# Substitutions in a minibinder against a Kitasatospora immunity protein

The target is an Immunity protein 35 domain-containing protein from Kitasatospora, possibly a single domain of it.

Target sequence: MLSRSEAHDRAKEFLDQHYVNDPMTIVLQPELTAEHDWAWAVRFDSQEHLDTGDIFKAPFNRLLIVPKDGSPVHLAPTGFTMDQTAHYLGTGEHPGQQTEG

Its site includes helical His49, Ile55, Phe56 and Met82, strand residues Arg43 and Leu63, and loops carrying Phe60 to Arg62 and Ala76 to Thr81. The binder is a 90-residue minibinder.

Starting binder: GIPEAPQTPYPRALEPDGTYIYYVVFLEDVEEDDFTITAENGIEVTVLFNEDNKKIIAIIIDENDANKDVLATITDVDGEEEEFYLSFYQ

A model of the two together, with the target as the first chain:
Amino acid sequence: MLSRSEAHDRAKEFLDQHYVNDPMTIVLQPELTAEHDWAWAVRFDSQEHLDTGDIFKAPFNRLLIVPKDGSPVHLAPTGFTMDQTAHYLGTGEHPGQQTEG
Amino acid sequence: GIPEAPQTPYPRALEPDGTYIYYVVFLEDVEEDDFTITAENGIEVTVLFNEDNKKIIAIIIDENDANKDVLATITDVDGEEEEFYLSFYQ
Repeated sequence: MLSRSEAHDRAKEFLDQHYVNDPMTIVLQPELTAEHDWAWAVRFDSQEHLDTGDIFKAPFNRLLIVPKDGSPVHLAPTGFTMDQTAHYLGTGEHPGQQTEG
Repeated sequence: GIPEAPQTPYPRALEPDGTYIYYVVFLEDVEEDDFTITAENGIEVTVLFNEDNKKIIAIIIDENDANKDVLATITDVDGEEEEFYLSFYQ
């Protein structure tokens, strides 16, 4: 299973590729990383947002999901409730179809 | 009609000033007069429109109101409504 430092390495690799054509300067916030049963929750921001406080200079989704089993890194899904996000981070199970109730 | 966004709002992001921010990206440019956004239980929301990219808004809630999922309603000028959740990750 991936360690904390391995999760940060994979997060950096994903972010370098995901933002390769974006002028934002992406920075990890490793002090905010949280361990869950199925995944690491890794936080990041832009240096431009941190320097200026301009919320429109920040990445809109600042949470990466890094599965411990080595499954692909991905941005946190939108539309999950608090309980659904906690369940997903613990199990890797999507909490049913989006908005289907 | 209600402006279309291809996905629900992004997960909230905590700001140093104690607010939570939810970003919504619409398919087309939006204007302040196109709609209003309100939240359940009298929760106050502030909506900022991005002057540099008019497809983007930020919905801002005080940290004390965002300790749970917040049900929000977007209402267009004709009174049509859609509900959506402002979600949280701890």

All structures and binding outcomes here come from prediction, not measurement. Each round modifies the incumbent, the best design so far, and is compared with it. Substitutions come in pairs, so neither partner's effect is isolated.

## Round 1: Leu14 to Pro, Asn50 to Asp

Binder Leu14, in the first strand, makes no steady contact, while loop residue Asn50 rests against target Phe56. Predicted annotation for the pair: affinity-enhancing.

Pro14 grazes target Arg43, and Asp50 stays on Phe56. Target Met82 trades binder Phe88 for Gln90, and hydrogen bonds to the target's Gly79 and Phe80 backbone disappear. These contacts do not explain the gain, though proline may stiffen the strand. This variant becomes the incumbent.

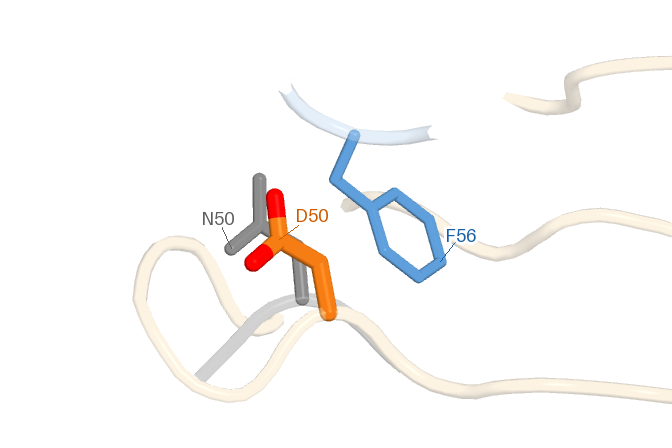
Asn50 to Asp beside target Phe56, with the old side chain gray, the new one orange and the target blue. In every panel, a dashed line is a polar contact in that particular model; a bond that most other predictions lack is treated as absent in the text.

## Round 2: Pro11 to Ser, Phe88 to Arg

Binder loop residues Pro11 and Phe88 lightly touch target Phe60 and Met82, respectively. This variant's predicted binding is far weaker than the incumbent's.

Ser11 grazes target Thr78, and Arg88 lies against Thr81. The pose shifts, taking binder Val25 and Ile56 off target Phe60, and binder Tyr23 loses its packing on Ile55. Reduced hydrophobic burial probably outweighs the new backbone hydrogen bonds.

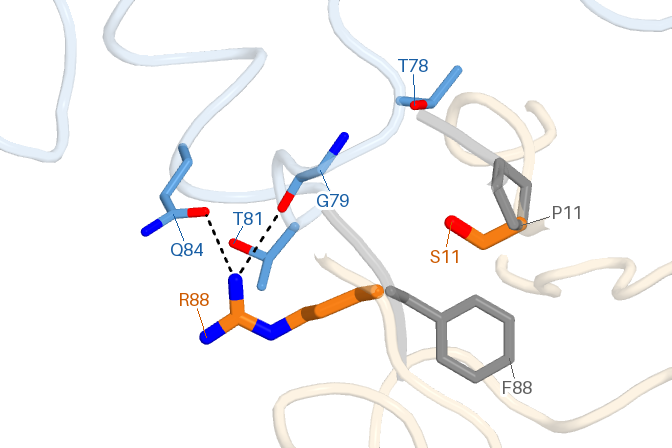
Pro11 to Ser and Phe88 to Arg near target Thr78, Gly79, Thr81 and Gln84, with the old binder laid onto the new pose.

## Round 3: Ala13 to Val, Phe49 to Tyr

In the binder's strands, Ala13 brushes target Arg43 and Phe49 brushes Phe56. Applied together, these substitutions are predicted to be strongly detrimental to binding.

Val13 reaches target Leu63, while Tyr49 remains marginal. The binder shifts, losing Val25's contact with target Phe60 and Asp69's hydrogen bond to Met82. A branched side chain may fit poorly at position 13.

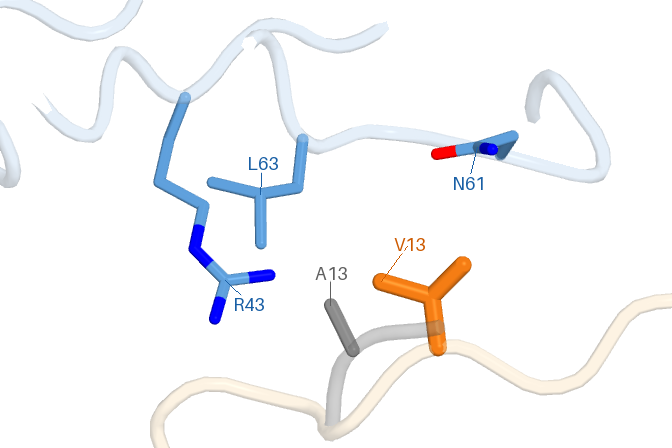
Ala13 to Val near target Arg43, Asn61 and Leu63, with the old binder laid onto the new pose.

## Round 4: Leu48 to Ile, Asp50 to Phe

Binder Leu48, on a strand, and Asp50 both contact target Phe56. Predicted annotation: strongly affinity-reducing.

The variant finds no reliable placement, so its contacts cannot be read. Moving the branch point at 48 or adding a ring at 50 might crowd Phe56.

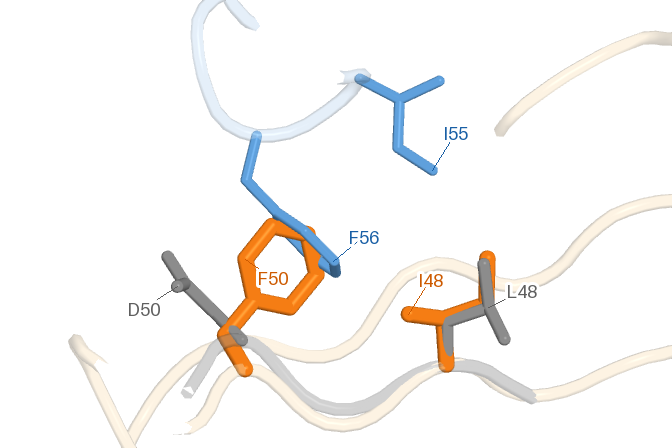
Leu48 to Ile and Asp50 to Phe near target Ile55 and Phe56, with the variant laid onto the earlier pose.

## Round 5: Arg12 to Leu, Asp69 to Ala

Binder Arg12 lies against target Arg62. In another loop, Asp69 contacts target Thr81 and Met82 and hydrogen-bonds to the Met82 backbone. Modelled binding is weaker than the incumbent's.

In a shifted pose, Leu12 meets target Phe60, Ala69 only skims Thr81, and binder Tyr89 leaves target His36. Alanine has no carboxylate to accept a hydrogen bond, a plausible part of the cost.

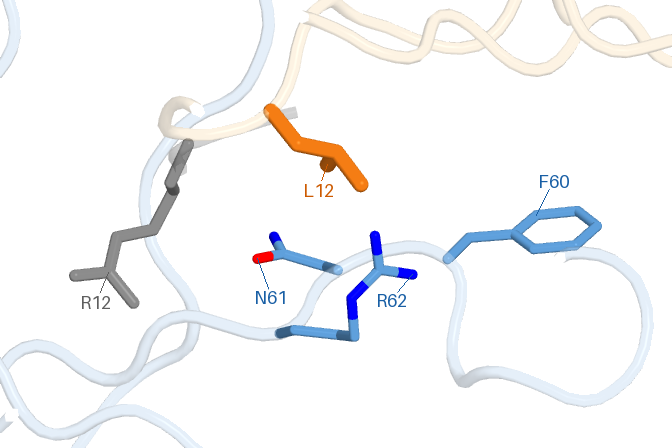
Arg12 to Leu near target Phe60, Asn61 and Arg62, with the old binder laid onto the new pose.

## Round 6: Ile21 to Ser, Gln90 to Glu

Binder Ile21, in the second strand, sits against target Ile55, and terminal Gln90 against Met82. The pair is predicted to benefit binding.

Ser21 hydrogen-bonds to target Arg62, and Glu90's backbone to Arg43. Binder Ala13 gains contact with Arg62, and Thr8 recovers its bond to target Gly79, although binder Tyr89 leaves His36. A small hydroxyl and an extra negative charge plausibly suit this arginine-bearing surface. Both substitutions join the incumbent.

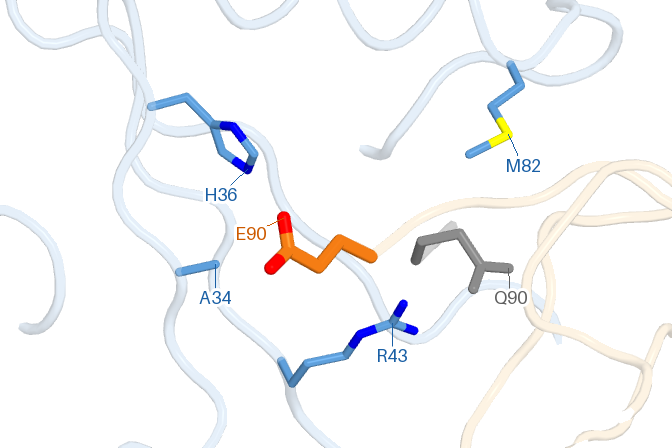
Gln90 to Glu with target Ala34, His36, Arg43 and Met82.

## Round 7: Pro9 to Val, Ala13 to Val

Binder loop residue Pro9 grazes target Thr78, and Ala13 rests on Arg62. Predicted annotation: sharply affinity-reducing.

Val9 forms a backbone hydrogen bond with target Gly79, and Val13 stays on Arg62. However, binder Thr8 loses Gly79, and Arg12's backbone releases target Arg43. The loop seems to rearrange at a net cost.

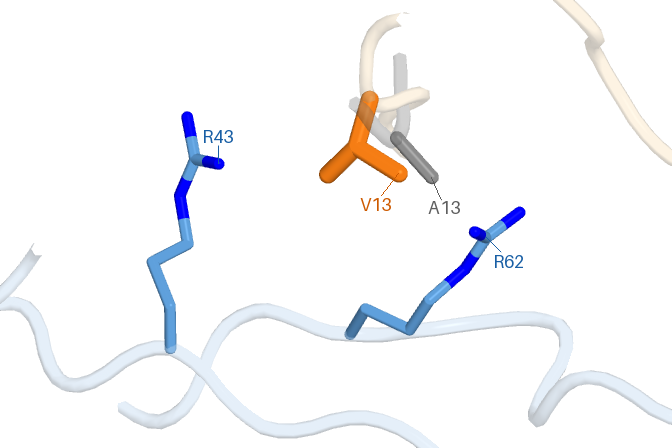
Ala13 to Val beside target Arg43 and Arg62.

## Round 8: Pro9 to Val, Pro11 to Ser

Binder Pro9 is at the edge of target Thr78, while Pro11 now nestles against Asn61 and Thr78. The variant's computed binding falls far below the incumbent's.

Val9 meets target Phe60, but Ser11 merely brushes Arg62. Binder Thr8 and Tyr10 lose target Gly79 and Asn61, respectively. Proline restricts backbone rotation, so removing two probably loosens the loop.

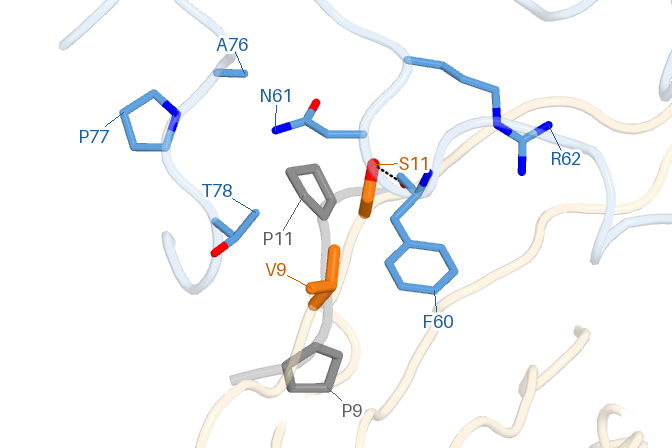
Pro9 to Val and Pro11 to Ser near target Phe60 to Arg62 and Ala76 to Thr78.

## Round 9: Ser21 to Asp, Tyr23 to Leu

Binder Ser21 hydrogen-bonds to target Arg62. Its strand neighbour Tyr23 lies against target Ile55, Phe56 and Phe60, hydrogen-bonding to Arg62 and the Ile55 backbone. These substitutions are predicted to harm binding greatly.

The binder adopts a different pose, where Asp21 skims target Ile55 without pairing with Arg62, and Leu23 retains only Phe60. Leucine likely cannot replace tyrosine's combination of ring and hydroxyl.

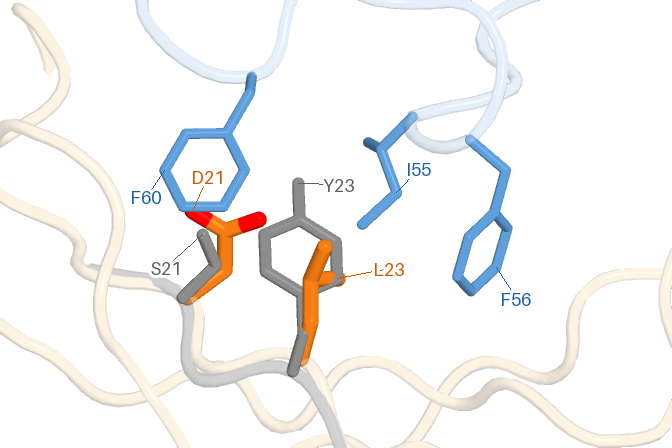
Ser21 to Asp and Tyr23 to Leu near target Ile55, Phe56 and Phe60, with the old binder laid onto the new pose.

## Round 10: Glu15 to Val, Asp69 to Glu

Binder Glu15, in the first strand, forms a salt bridge with target Arg62, hydrogen-bonds to His49 and touches Ile55. Binder Asp69 holds target Thr81 and Met82. Predicted annotation: strongly affinity-reducing.

Val15 keeps only packing against His49, and Glu69 only Thr81. Valine cannot pair with a charge, and glutamate may be too long for the Met82 backbone bond.

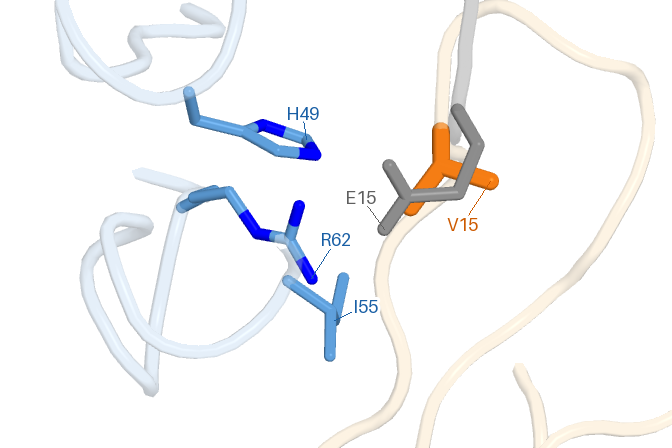
Glu15 to Val with target His49, Ile55 and Arg62.

## Round 11: Tyr23 to Asp, Asp50 to Tyr

Binder Tyr23 spans target Ile55, Phe56, Phe60 and Arg62, while Asp50 borders Phe56. Predicted binding is much weaker than the incumbent's.

No dependable pose emerges. Aspartate would put a charge against hydrophobic residues, and tyrosine at 50 may be too bulky, but both explanations are conjecture.

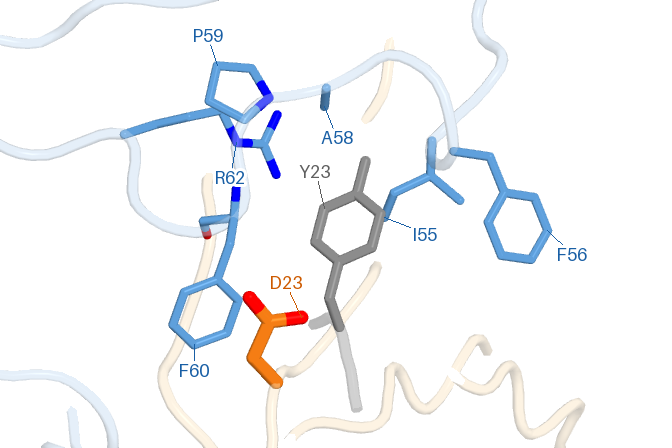
Tyr23 to Asp near target Ile55, Phe56, Ala58, Pro59, Phe60 and Arg62.

## Round 12: Pro9 to Ala, Ile60 to Leu

Binder Pro9 and strand residue Ile60 make glancing contact with target Thr78 and Ile55, respectively. The pair is predicted to be highly detrimental.

Leu60 remains peripheral. Ala9's backbone bonds to target Gly79 while binder Thr8 lets go of it, and binder Pro14 comes off Arg43. Thr8 has lost Gly79 with every Pro9 replacement so far, suggesting that this proline positions its neighbour.

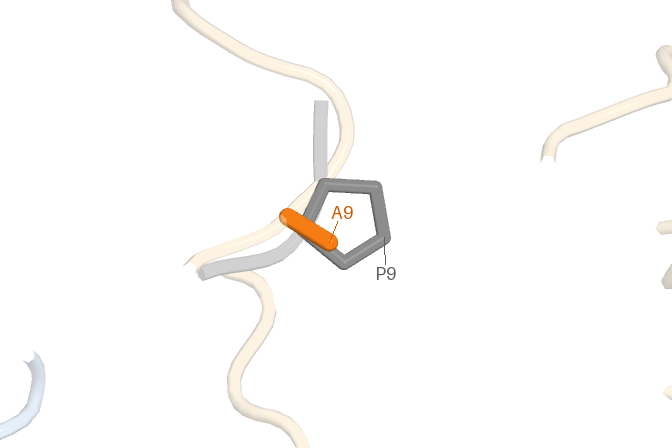
Pro9 to Ala, with no target residue close enough to draw.

## Round 13: Tyr23 to Trp, Asp50 to Asn

Binder Tyr23 supplies packing and hydrogen bonds around target Ile55 and Arg62, and Asp50 touches Phe56. Predicted annotation: severely affinity-reducing.

The model cannot place this variant with confidence. Asn50 was compatible with a bound pose in the starting design, so suspicion falls more on tryptophan, which is larger than tyrosine and lacks its hydroxyl.

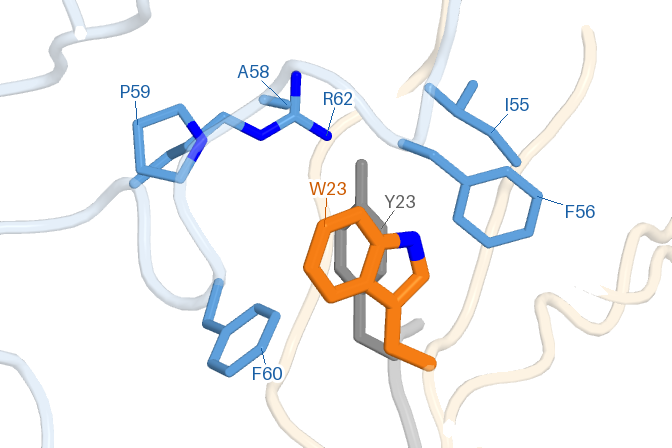
Tyr23 to Trp near target Ile55, Phe56, Ala58, Pro59, Phe60 and Arg62.

## Round 14: Glu15 to Tyr, Tyr23 to Ile

Binder Glu15 and Tyr23 both engage target Ile55 and Arg62, with Glu15 also bonding to His49. Modelled binding is far weaker than the incumbent's.

Tyr15 finds no stable partner, and Ile23 touches only target Phe60. Binder Ala13 and Pro14 also lose Arg62, suggesting that the polar network around this arginine comes apart.

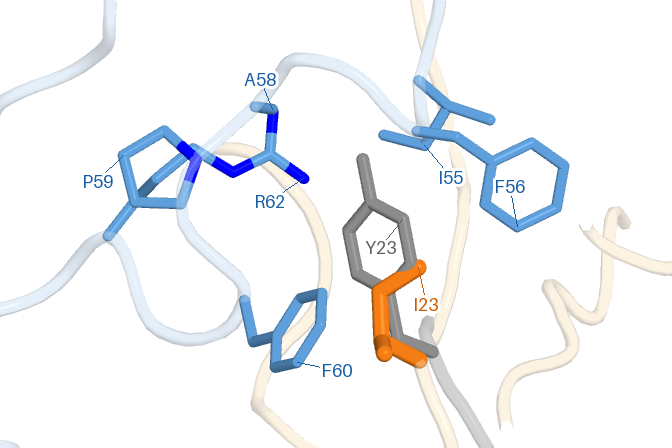
Tyr23 to Ile near target Ile55, Phe56, Ala58, Pro59, Phe60 and Arg62.

## Round 15: Pro14 to Glu, Asp50 to Glu

Binder Pro14 now rests on target Arg43 and bonds through its backbone to Arg62, while Asp50 adjoins Phe56. The substitutions are predicted to impair binding substantially.

Glu50 keeps Phe56, but Glu14 only brushes Arg62, and binder Arg12 loses its backbone bond to Arg43. Proline's shape may matter more here than a complementary charge.

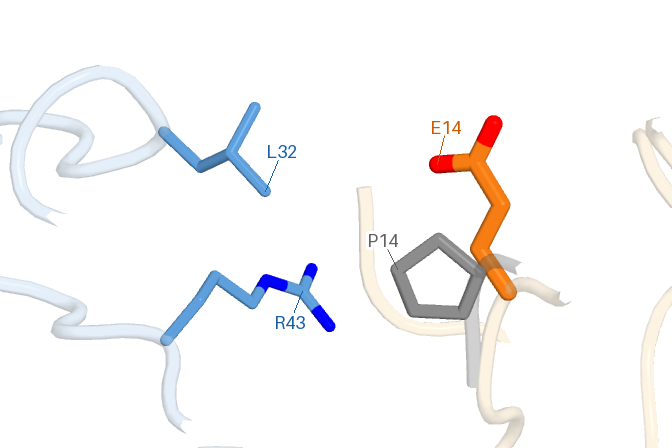
Pro14 to Glu near target Leu32 and Arg43.

## Round 16: Asp50 to Ser, Phe88 to Leu

Binder Asp50 contacts target Phe56, and Phe88 again leans on Met82. Predicted annotation: strongly affinity-reducing.

Ser50 still meets Phe56, whereas Leu88 has no lasting contact. Losing an aromatic ring against methionine could contribute, though so small a contact change hardly explains so large a drop.

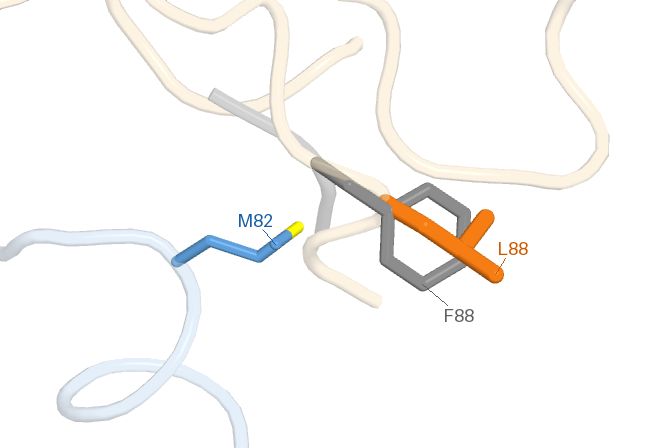
Phe88 to Leu beside target Met82.

## Round 17: Ala13 to Val, Glu90 to Tyr

Binder Ala13 lies on target Arg62, and Glu90's backbone hydrogen-bonds to Arg43. Computed binding is far below the incumbent's.

Val13 retains Arg62. Tyr90 keeps the backbone bond and packs against target Ala34, Ala41, Arg43, Leu63 and Leu89. Yet binder Arg12 and Pro14 lose their backbone bonds to Arg43 and Arg62. Val13 has now accompanied large predicted losses with different partners, suggesting it disturbs this stretch.

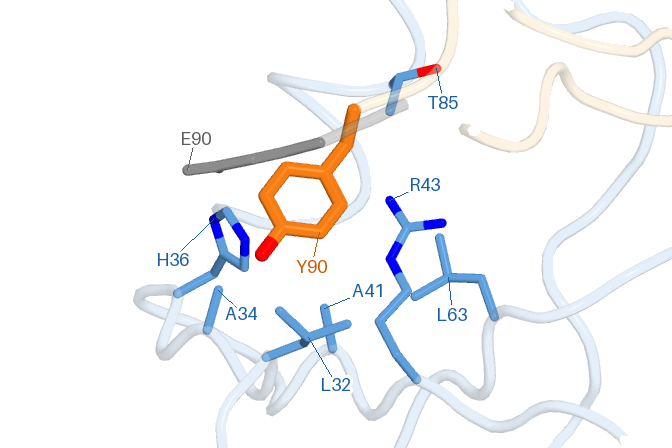
Glu90 to Tyr among target Leu32, Ala34, His36, Ala41, Arg43, Leu63 and Thr85.

## The resulting design

The best design comes from round 6 and carries Leu14 to Pro, Ile21 to Ser, Asn50 to Asp and Gln90 to Glu. It is predicted to bind far better than the start, with a confidently modelled interface.

Final binder: GIPEAPQTPYPRAPEPDGTYSYYVVFLEDVEEDDFTITAENGIEVTVLFDEDNKKIIAIIIDENDANKDVLATITDVDGEEEEFYLSFYE

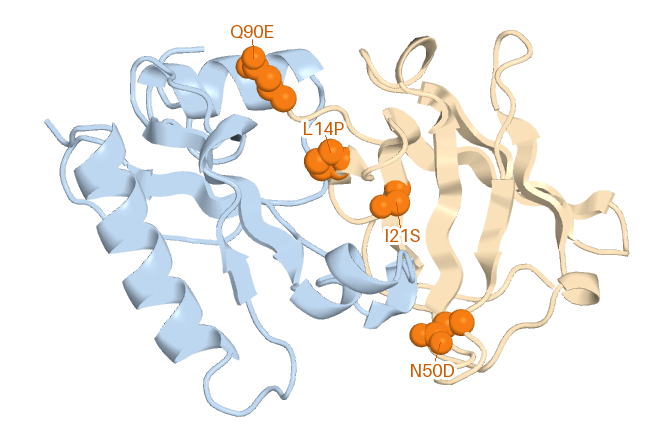
The whole final complex, with the target pale blue, the binder pale orange and side chains that differ from the start as orange spheres.

## What this target wants

The predictions favor hydrophobic cover for target Ile55, Phe56 and Phe60, supplied by binder Tyr23, Val25, Leu48, Ile56 and Ala58. Tyr23 also joins Glu15's carboxylate and Ser21's hydroxyl around target Arg62. Every variant replacing that tyrosine, even with tryptophan, fares far worse.

They also favor binder prolines at 9, 11 and 14 and a small alanine at 13, which probably align the backbone with target Arg43, Arg62 and Gly79. Short acidic side chains are preferred at binder position 50, beside target Phe56, and at 69, by the Met82 backbone. The tail does best with Phe88 against Met82 and Glu90 near Arg43.

Within the limits of paired substitutions, the predictions argue against loosening the proline-rich stretch, branching at 13, bulky rings at 50, removing the charge at 15, and gaining peripheral packing at the expense of bonds to the target's arginines.